The target was a PilZ domain-containing protein from Alphaproteobacteria.

Target sequence: MTTSSVKKGAEKIQSIREGLSYMRAHKRRTVVWPATFYVANFEFSSTLYDISLSGIRIKLPLPLANGTEASVKIRNKVQLKARVVWHAGEFLGLQFIDDADEVRDALGDMATGLY

Starting nanobody, numbered sequentially along the chain: QVQLVETGGGLVQPGGSLKLSCAASGSLSIFMLMGWYRQAPGKQRELVATMFINGYTNSEDSVKGRFTISRDNAKNTVYLQMNSLKPEDTAVYYCNAHPKSNLNVEYWGQGTQVTVSS

Predicted complex (target, then binder):
Amino acid sequence: MTTSSVKKGAEKIQSIREGLSYMRAHKRRTVVWPATFYVANFEFSSTLYDISLSGIRIKLPLPLANGTEASVKIRNKVQLKARVVWHAGEFLGLQFIDDADEVRDALGDMATGLY
Amino acid sequence: QVQLVETGGGLVQPGGSLKLSCAASGSLSIFMLMGWYRQAPGKQRELVATMFINGYTNSEDSVKGRFTISRDNAKNTVYLQMNSLKPEDTAVYYCNAHPKSNLNVEYWGQGTQVTVSS
Repeated sequence: MTTSSVKKGAEKIQSIREGLSYMRAHKRRTVVWPATFYVANFEFSSTLYDISLSGIRIKLPLPLANGTEASVKIRNKVQLKARVVWHAGEFLGLQFIDDADEVRDALGDMATGLY
Repeated sequence: QVQLVETGGGLVQPGGSLKLSCAASGSLSIFMLMGWYRQAPGKQRELVATMFINGYTNSEDSVKGRFTISRDNAKNTVYLQMNSLKPEDTAVYYCNAHPKSNLNVEYWGQGTQVTVSS
């Protein structure tokens, strides 16, 4: 019988791996767009370099733990909720909270060519 | 130049506790973000916990519930309270800070050794 915290830990690990696999399945497009990153009731100006329907990579030297919840406003047009999935040097990798269809609808013309 | 000095490391048995201190040479109010990293032998340095200037904190899942980051602004000191220590927590622990004025700048302490073993 495994109703302990061990069972919850295994389910969480599988959920994380499924999320990363989901992000890899979406086509990425290289861009250079202004973005505003919101976390901990602060906002930070940054630059978005990669976008897909599942996530983005921004240039912002702000080391945050994986799973940190945030949001990003892209090109001063649309704000989407996201979570940190990696950080390295000057960059953060973010996964959108909404699914790909919701993200496509929110991005509108900015989603051109994304699958 | 800002100096960060870690103290409080040592040898502890599994299940034990330690409290690390990171004393800054000036006011903590110049930092947007302060935090703790650790590096075990043969591994890459990894983030442990961070604290924003407004007190918001976050920590990696492997230490969540066991480690707590805190500060004392009057003493210009950030702390890491480590409870329920495990052998895999053995590492050199580093304090790190990013100033509000330029997040690309970072300051590092020299580190303090934590060893968890029987």

All structures and shifts in binding described here were computed predictions, not experimental observations.

The first design made Y56F and N58W in the binder's CDR2, and predicted affinity fell sharply. Tyr56 had rested against target Ala40, while Asn58 had touched target Ala65 and hydrogen-bonded to Thr68. The variant could not be placed reliably. Replacing a small hydrogen-bonding amide with a bulky indole may have hurt, although Tyr56 lost its hydroxyl at the same time.

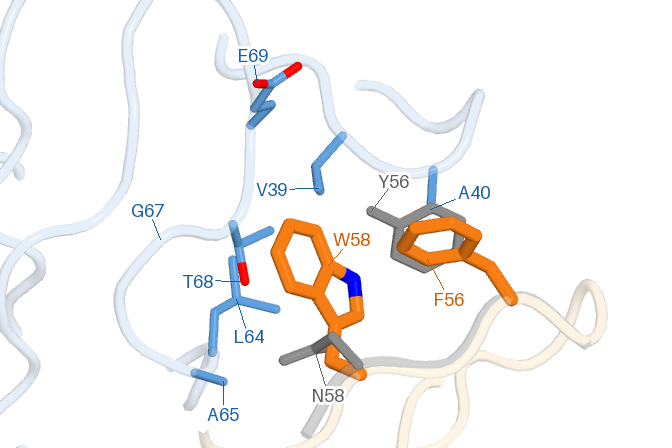
N58W and Y56F are overlaid on the earlier pose near target Ala40, Ala65 and Thr68, with old side chains gray, new ones orange and target residues blue. The close-ups each come from a single predicted structure, whose polar contacts are dashed; only those that persist from model to model count as bonds in the text.

N104Y, in CDR3 of the starting nanobody, was predicted to strengthen binding. Asn104 had contacted only target Pro61, whereas tyrosine also reached Lys59 and Glu90. A ring with a polar tip plausibly suited a proline bordered by charged residues. The binder's framework also gained contacts, Tyr37 with target Pro63 and Leu47 with target Pro63 and His87, although binder Phe52 left target Leu62 and binder Asn58 lost its hydrogen bond. This design became the parent sequence.

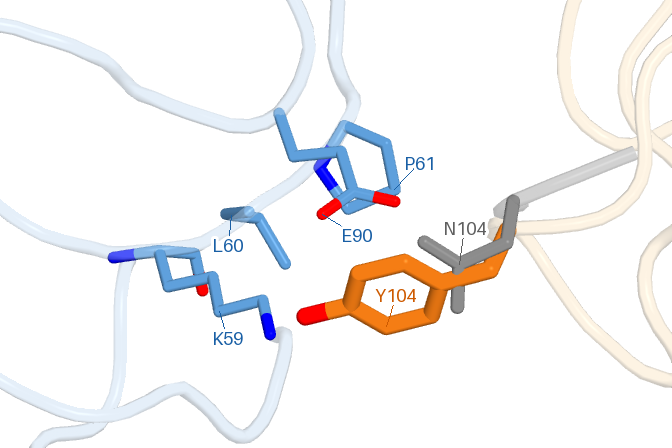
N104Y is shown with target Lys59, Pro61 and Glu90.

With S59E in CDR2 and L103K in CDR3, predicted binding was greatly reduced. Ser59 had only grazed target Ala65, but Leu103 had lain against target Phe44. No dependable complex emerged. A lysine charge beside that hydrophobic ring was one likely cost, though the new glutamate could also have contributed.

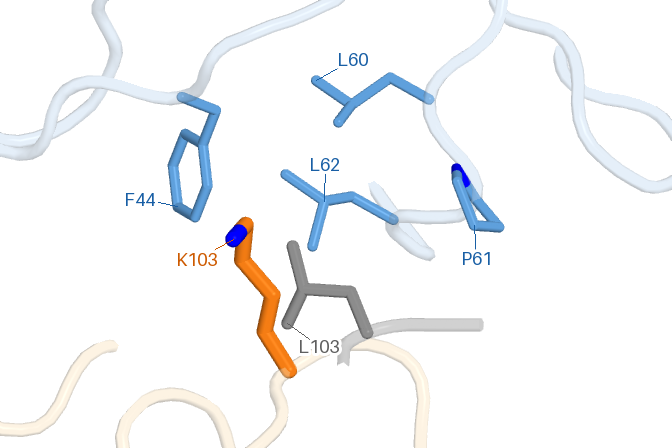
L103K is shown beside target Phe44, Pro61 and Leu62.

Pairing F52Y in CDR2 with H98N in CDR3 was predicted to weaken binding severely. Phe52 had nestled among target Val39, Ala40, Phe42, Phe44 and Leu64, and binder His98 had met target Pro61 and Pro63. The new binding mode was uncertain. The added hydroxyl may have lacked a partner in such nonpolar surroundings, and asparagine offered the prolines less surface.

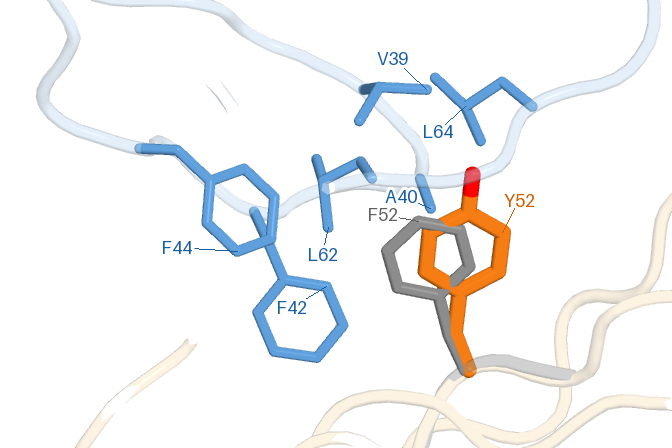
F52Y is overlaid on the earlier pose among target Val39, Phe42, Phe44 and Leu64.

The next design combined N54Q in CDR2 with Y104W, and predicted affinity fell steeply. Asn54 had hydrogen-bonded to the backbone of target Ala40 and touched Phe42, while binder Tyr104 had spanned target Lys59, Pro61 and Glu90. With no trustworthy pose, the cause remained open. Glutamine may have been too long for the backbone bond, or tryptophan a poor match for the charged pair.

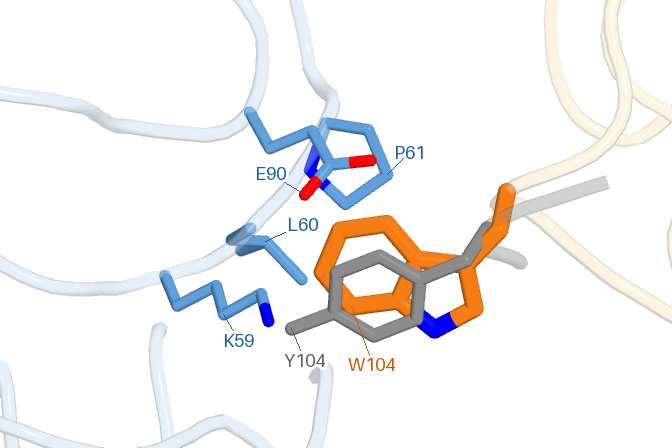
Y104W is shown with target Lys59, Pro61 and Glu90.

After L33V in CDR1 and F52L, predicted affinity rose. Val33 kept leucine's contact with target Pro63 and added Leu62. Binder Leu52 retained only target Phe42 from the phenylalanine's broad footprint, and binder Tyr37 left target Pro63. The contacts alone did not explain the gain, though two smaller nonpolar side chains may have let the surfaces settle together more comfortably. Both changes entered the parent sequence.

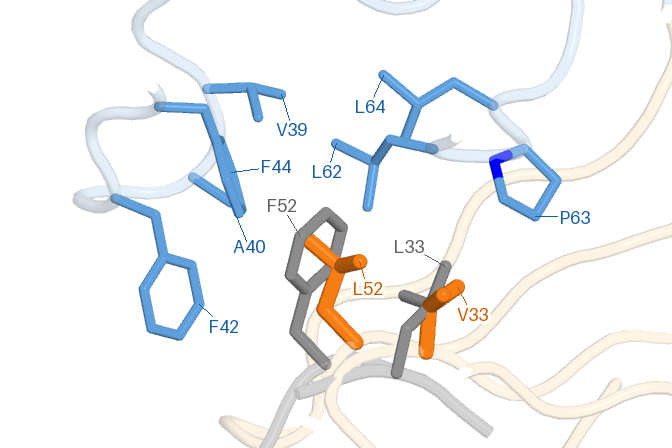
F52L and L33V are shown near target Phe42, Leu62 and Pro63.

S59N together with L103I was predicted to weaken binding markedly. Ser59 had brushed target Ala65 and Asn66, and asparagine brushed only Ala65. Binder Ile103 met target Phe44 and Pro61 just as leucine had. Such similar contacts left the size of the loss unexplained.

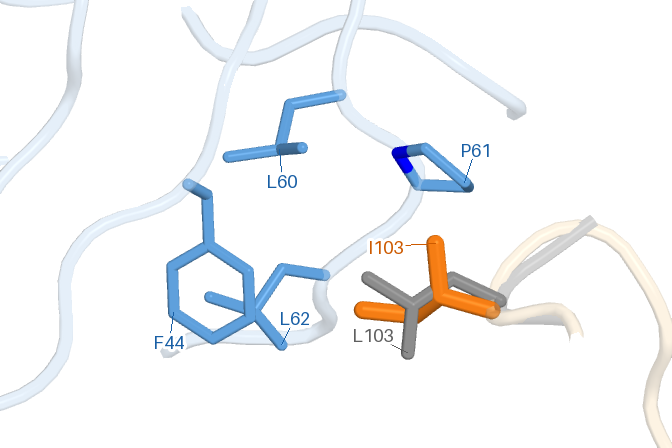
L103I is shown beside target Phe44 and Pro61.

When L52F was combined with N54H, predicted binding was much reduced. The restored phenylalanine reached beyond target Phe42 to Phe44, Leu62 and Leu64, but binder Val33 lost target Leu62. Binder His54 stayed against target Phe42 without asparagine's hydrogen bond to the Ala40 backbone. The wider packing apparently could not make up for those losses.

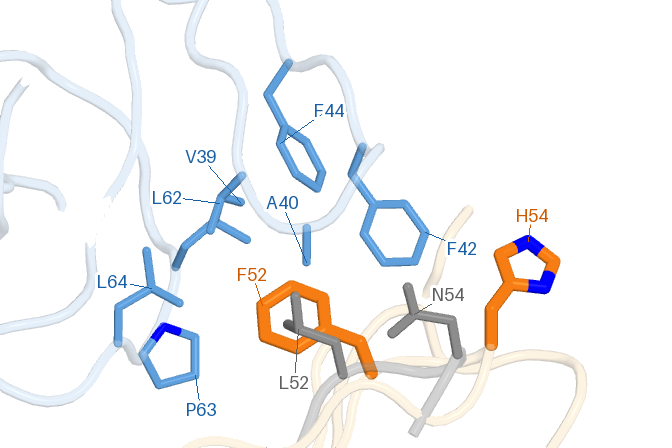
L52F and N54H are shown with target Ala40, Phe42, Phe44 and Leu62.

At the same positions, L52I and N54E made predicted affinity fall sharply. Both new side chains still touched target Phe42, but the bond to the Ala40 backbone disappeared, and binder Met32 and Ile53 came away from that ring. Unlike asparagine, a charged glutamate cannot donate a side-chain hydrogen bond, and it was probably costly to bury here.

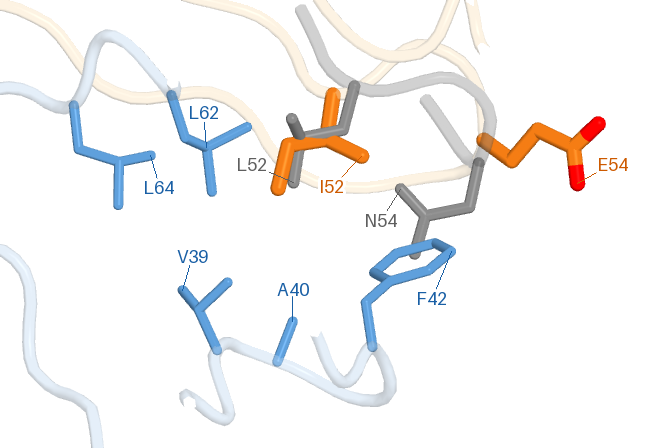
L52I and N54E are shown near target Ala40 and Phe42.

The CDR2 changes I53V and Y56R were predicted to weaken binding. Valine preserved isoleucine's contact with target Phe42. Binder Arg56 kept target Ala40 but lost the contact with Thr68 that tyrosine made in the parent sequence, suggesting that a flexible, charged chain covered this patch less well than a ring.

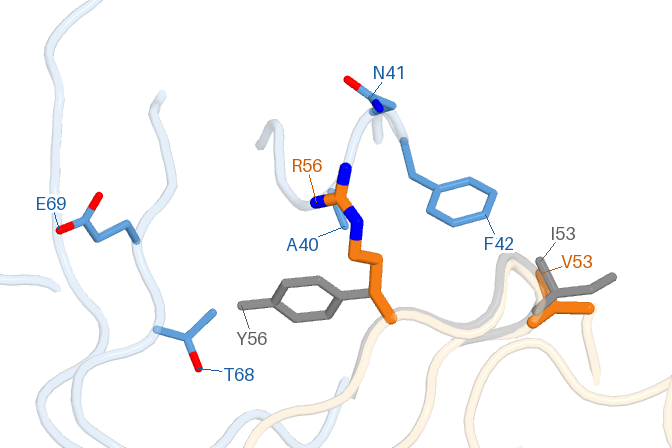
Y56R and I53V are shown with target Ala40, Phe42 and Thr68.

With I53S and Y56W, predicted binding was improved. Ser53 gave up most of isoleucine's contact with target Phe42, while binder Trp56 held target Ala40 and Thr68 and extended to Leu64. The broader indole offered a plausible explanation, but neither change was tested alone. Both were carried into the parent sequence.

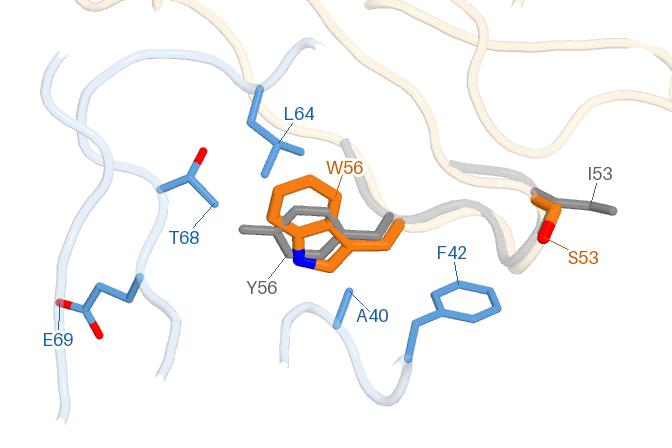
Y56W and I53S are shown with target Ala40, Phe42, Leu64 and Thr68.

In CDR3, H98Q and L103I lowered predicted affinity. Glutamine kept histidine's hydrogen bond to the backbone of target Pro61 but lost its packing against Pro61 and Pro63. Binder Ile103 retained target Phe44 and Pro61. Elsewhere, binder Val33 left target Leu62, and framework Glu60 lost its bond to the backbone of target Asn66. Histidine's ring may therefore have mattered alongside its hydrogen bond.

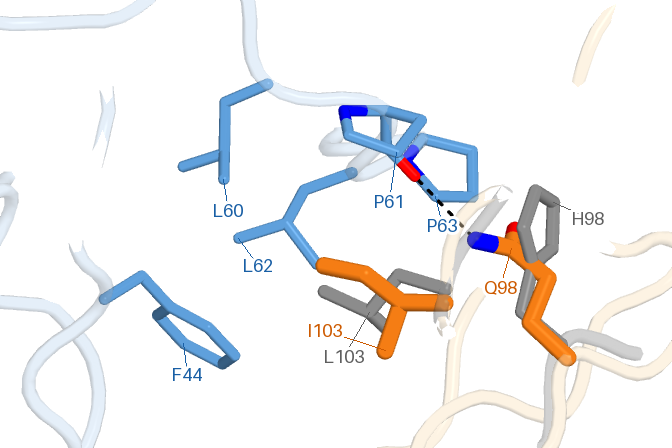
L103I and H98Q are shown near target Phe44, Pro61 and Pro63.

A design carrying S53I and L103A was predicted to weaken binding greatly. Ser53 had only skimmed target Phe42, whereas binder Leu103 had bridged target Phe44 and Pro61. The variant found no convincing placement. Since earlier parent sequences had accommodated Ile53, shortening the leucine to a methyl group seemed the likelier cause.

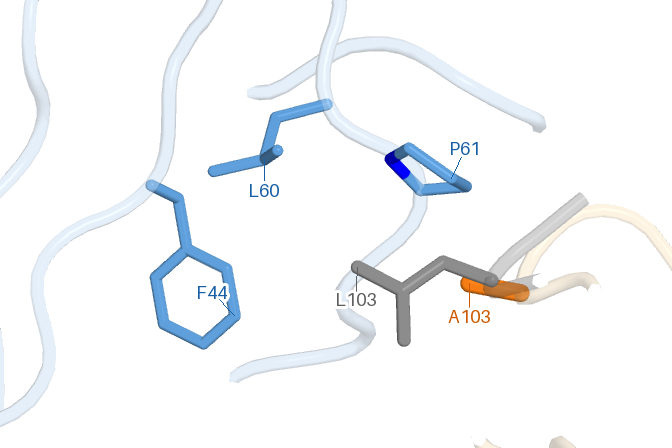
L103A is shown beside target Phe44 and Pro61.

Following L52K and W56F, predicted affinity fell far below that of the parent sequence. Leu52 had leaned on target Phe42, and binder Trp56 had covered target Ala40, Leu64 and Thr68. The new complex was too uncertain to yield contacts. Lysine presumably brought charge into a hydrophobic patch, while phenylalanine offered less reach than tryptophan.

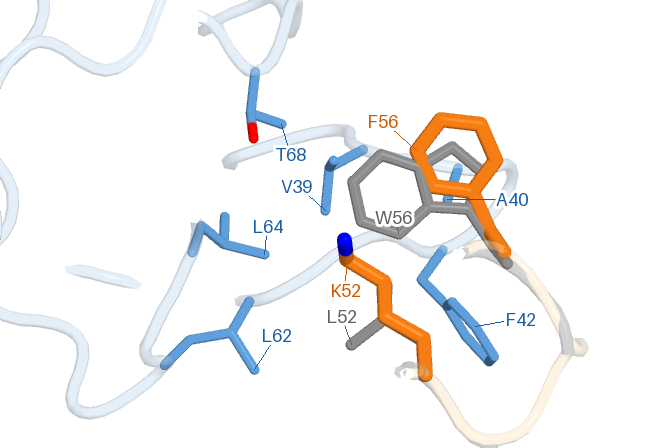
L52K and W56F are overlaid on the earlier pose near target Ala40, Phe42, Leu64 and Thr68.

S59I and H98Y left predicted binding strongly reduced. Binder position 59 remained at the fringe of target Ala65. Binder Tyr98 kept target Pro63 but lost both the packing and the backbone hydrogen bond at Pro61, perhaps because the longer ring did not fit. Binder Thr50 gained packing against target Pro63, and binder Asn58 a bond to the backbone of target Ala65, but these evidently did not compensate.

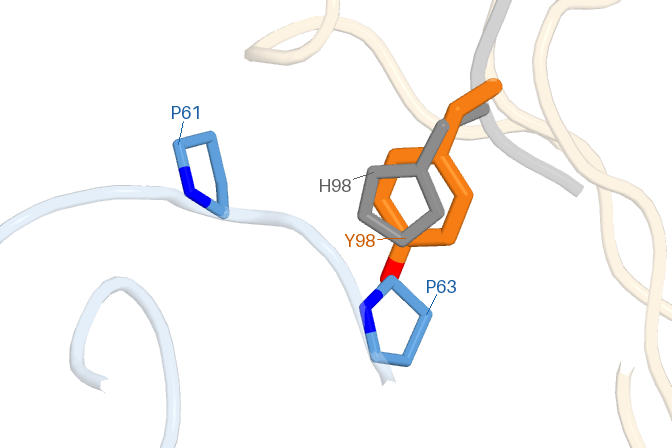
H98Y is shown with target Pro61 and Pro63.

M32W in CDR1, combined with H98D, was predicted to weaken binding severely. Met32 had lain across target Phe42 and Phe44, and binder His98 had engaged target Pro61 and Pro63. No reliable arrangement was found. Tryptophan may have crowded the aromatic pair, while aspartate put a negative charge where a ring had met the prolines.

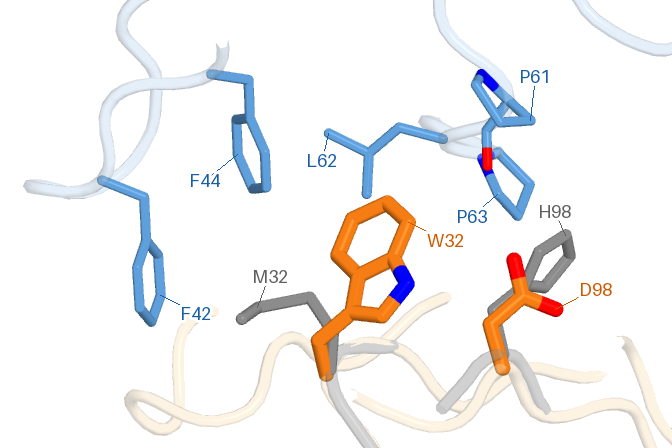
M32W and H98D are overlaid on the earlier pose near target Phe42, Phe44, Pro61 and Pro63.

The best design overall carried L33V, F52L, I53S, Y56W and N104Y. Its predicted binding was greatly improved over the starting nanobody, and its interface was modelled with confidence.

Final sequence: QVQLVETGGGLVQPGGSLKLSCAASGSLSIFMVMGWYRQAPGKQRELVATMLSNGWTNSEDSVKGRFTISRDNAKNTVYLQMNSLKPEDTAVYYCNAHPKSNLYVEYWGQGTQVTVSS

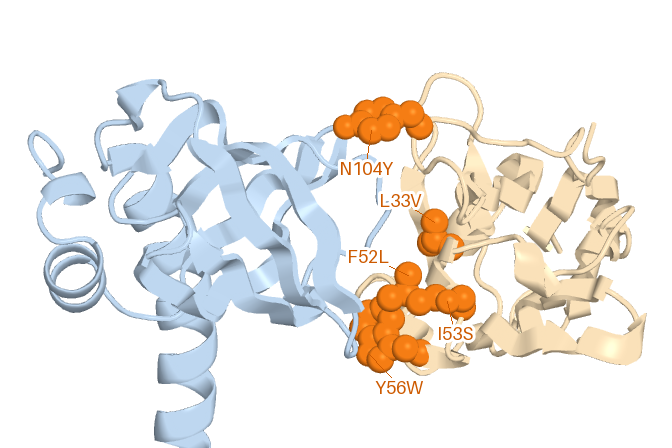
The whole final complex is shown with the target pale blue, the binder pale orange and the side chains that differ from the start as orange spheres.

Taken together, the predictions favored moderately sized nonpolar side chains around target Phe42, Phe44 and Pro61 to Pro63, supplied by binder Met32, Val33, Leu52 and Leu103. Large aromatics suited two other sites: binder Trp56 over target Ala40, Leu64 and Thr68, and binder Tyr104 against target Lys59, Pro61 and Glu90. A small serine sufficed at binder position 53, and framework Leu47 added packing on target Pro63, Leu64 and His87.

The favored polar residues were binder Asn54 and His98, which combined packing with hydrogen bonds to the target backbone at Ala40 and Pro61. Binder Thr50, Asn58 and Glu60 added bonds to target Pro63, Thr68 and Asn66, respectively. The predictions argued against charge at binder positions 52, 54, 56, 98 and 103, extra bulk at 32 and 58, and even conservative replacement of Asn54, His98 or Leu103. Only N104Y was tested alone, so the other preferences remained inferences from paired changes and modelled contacts.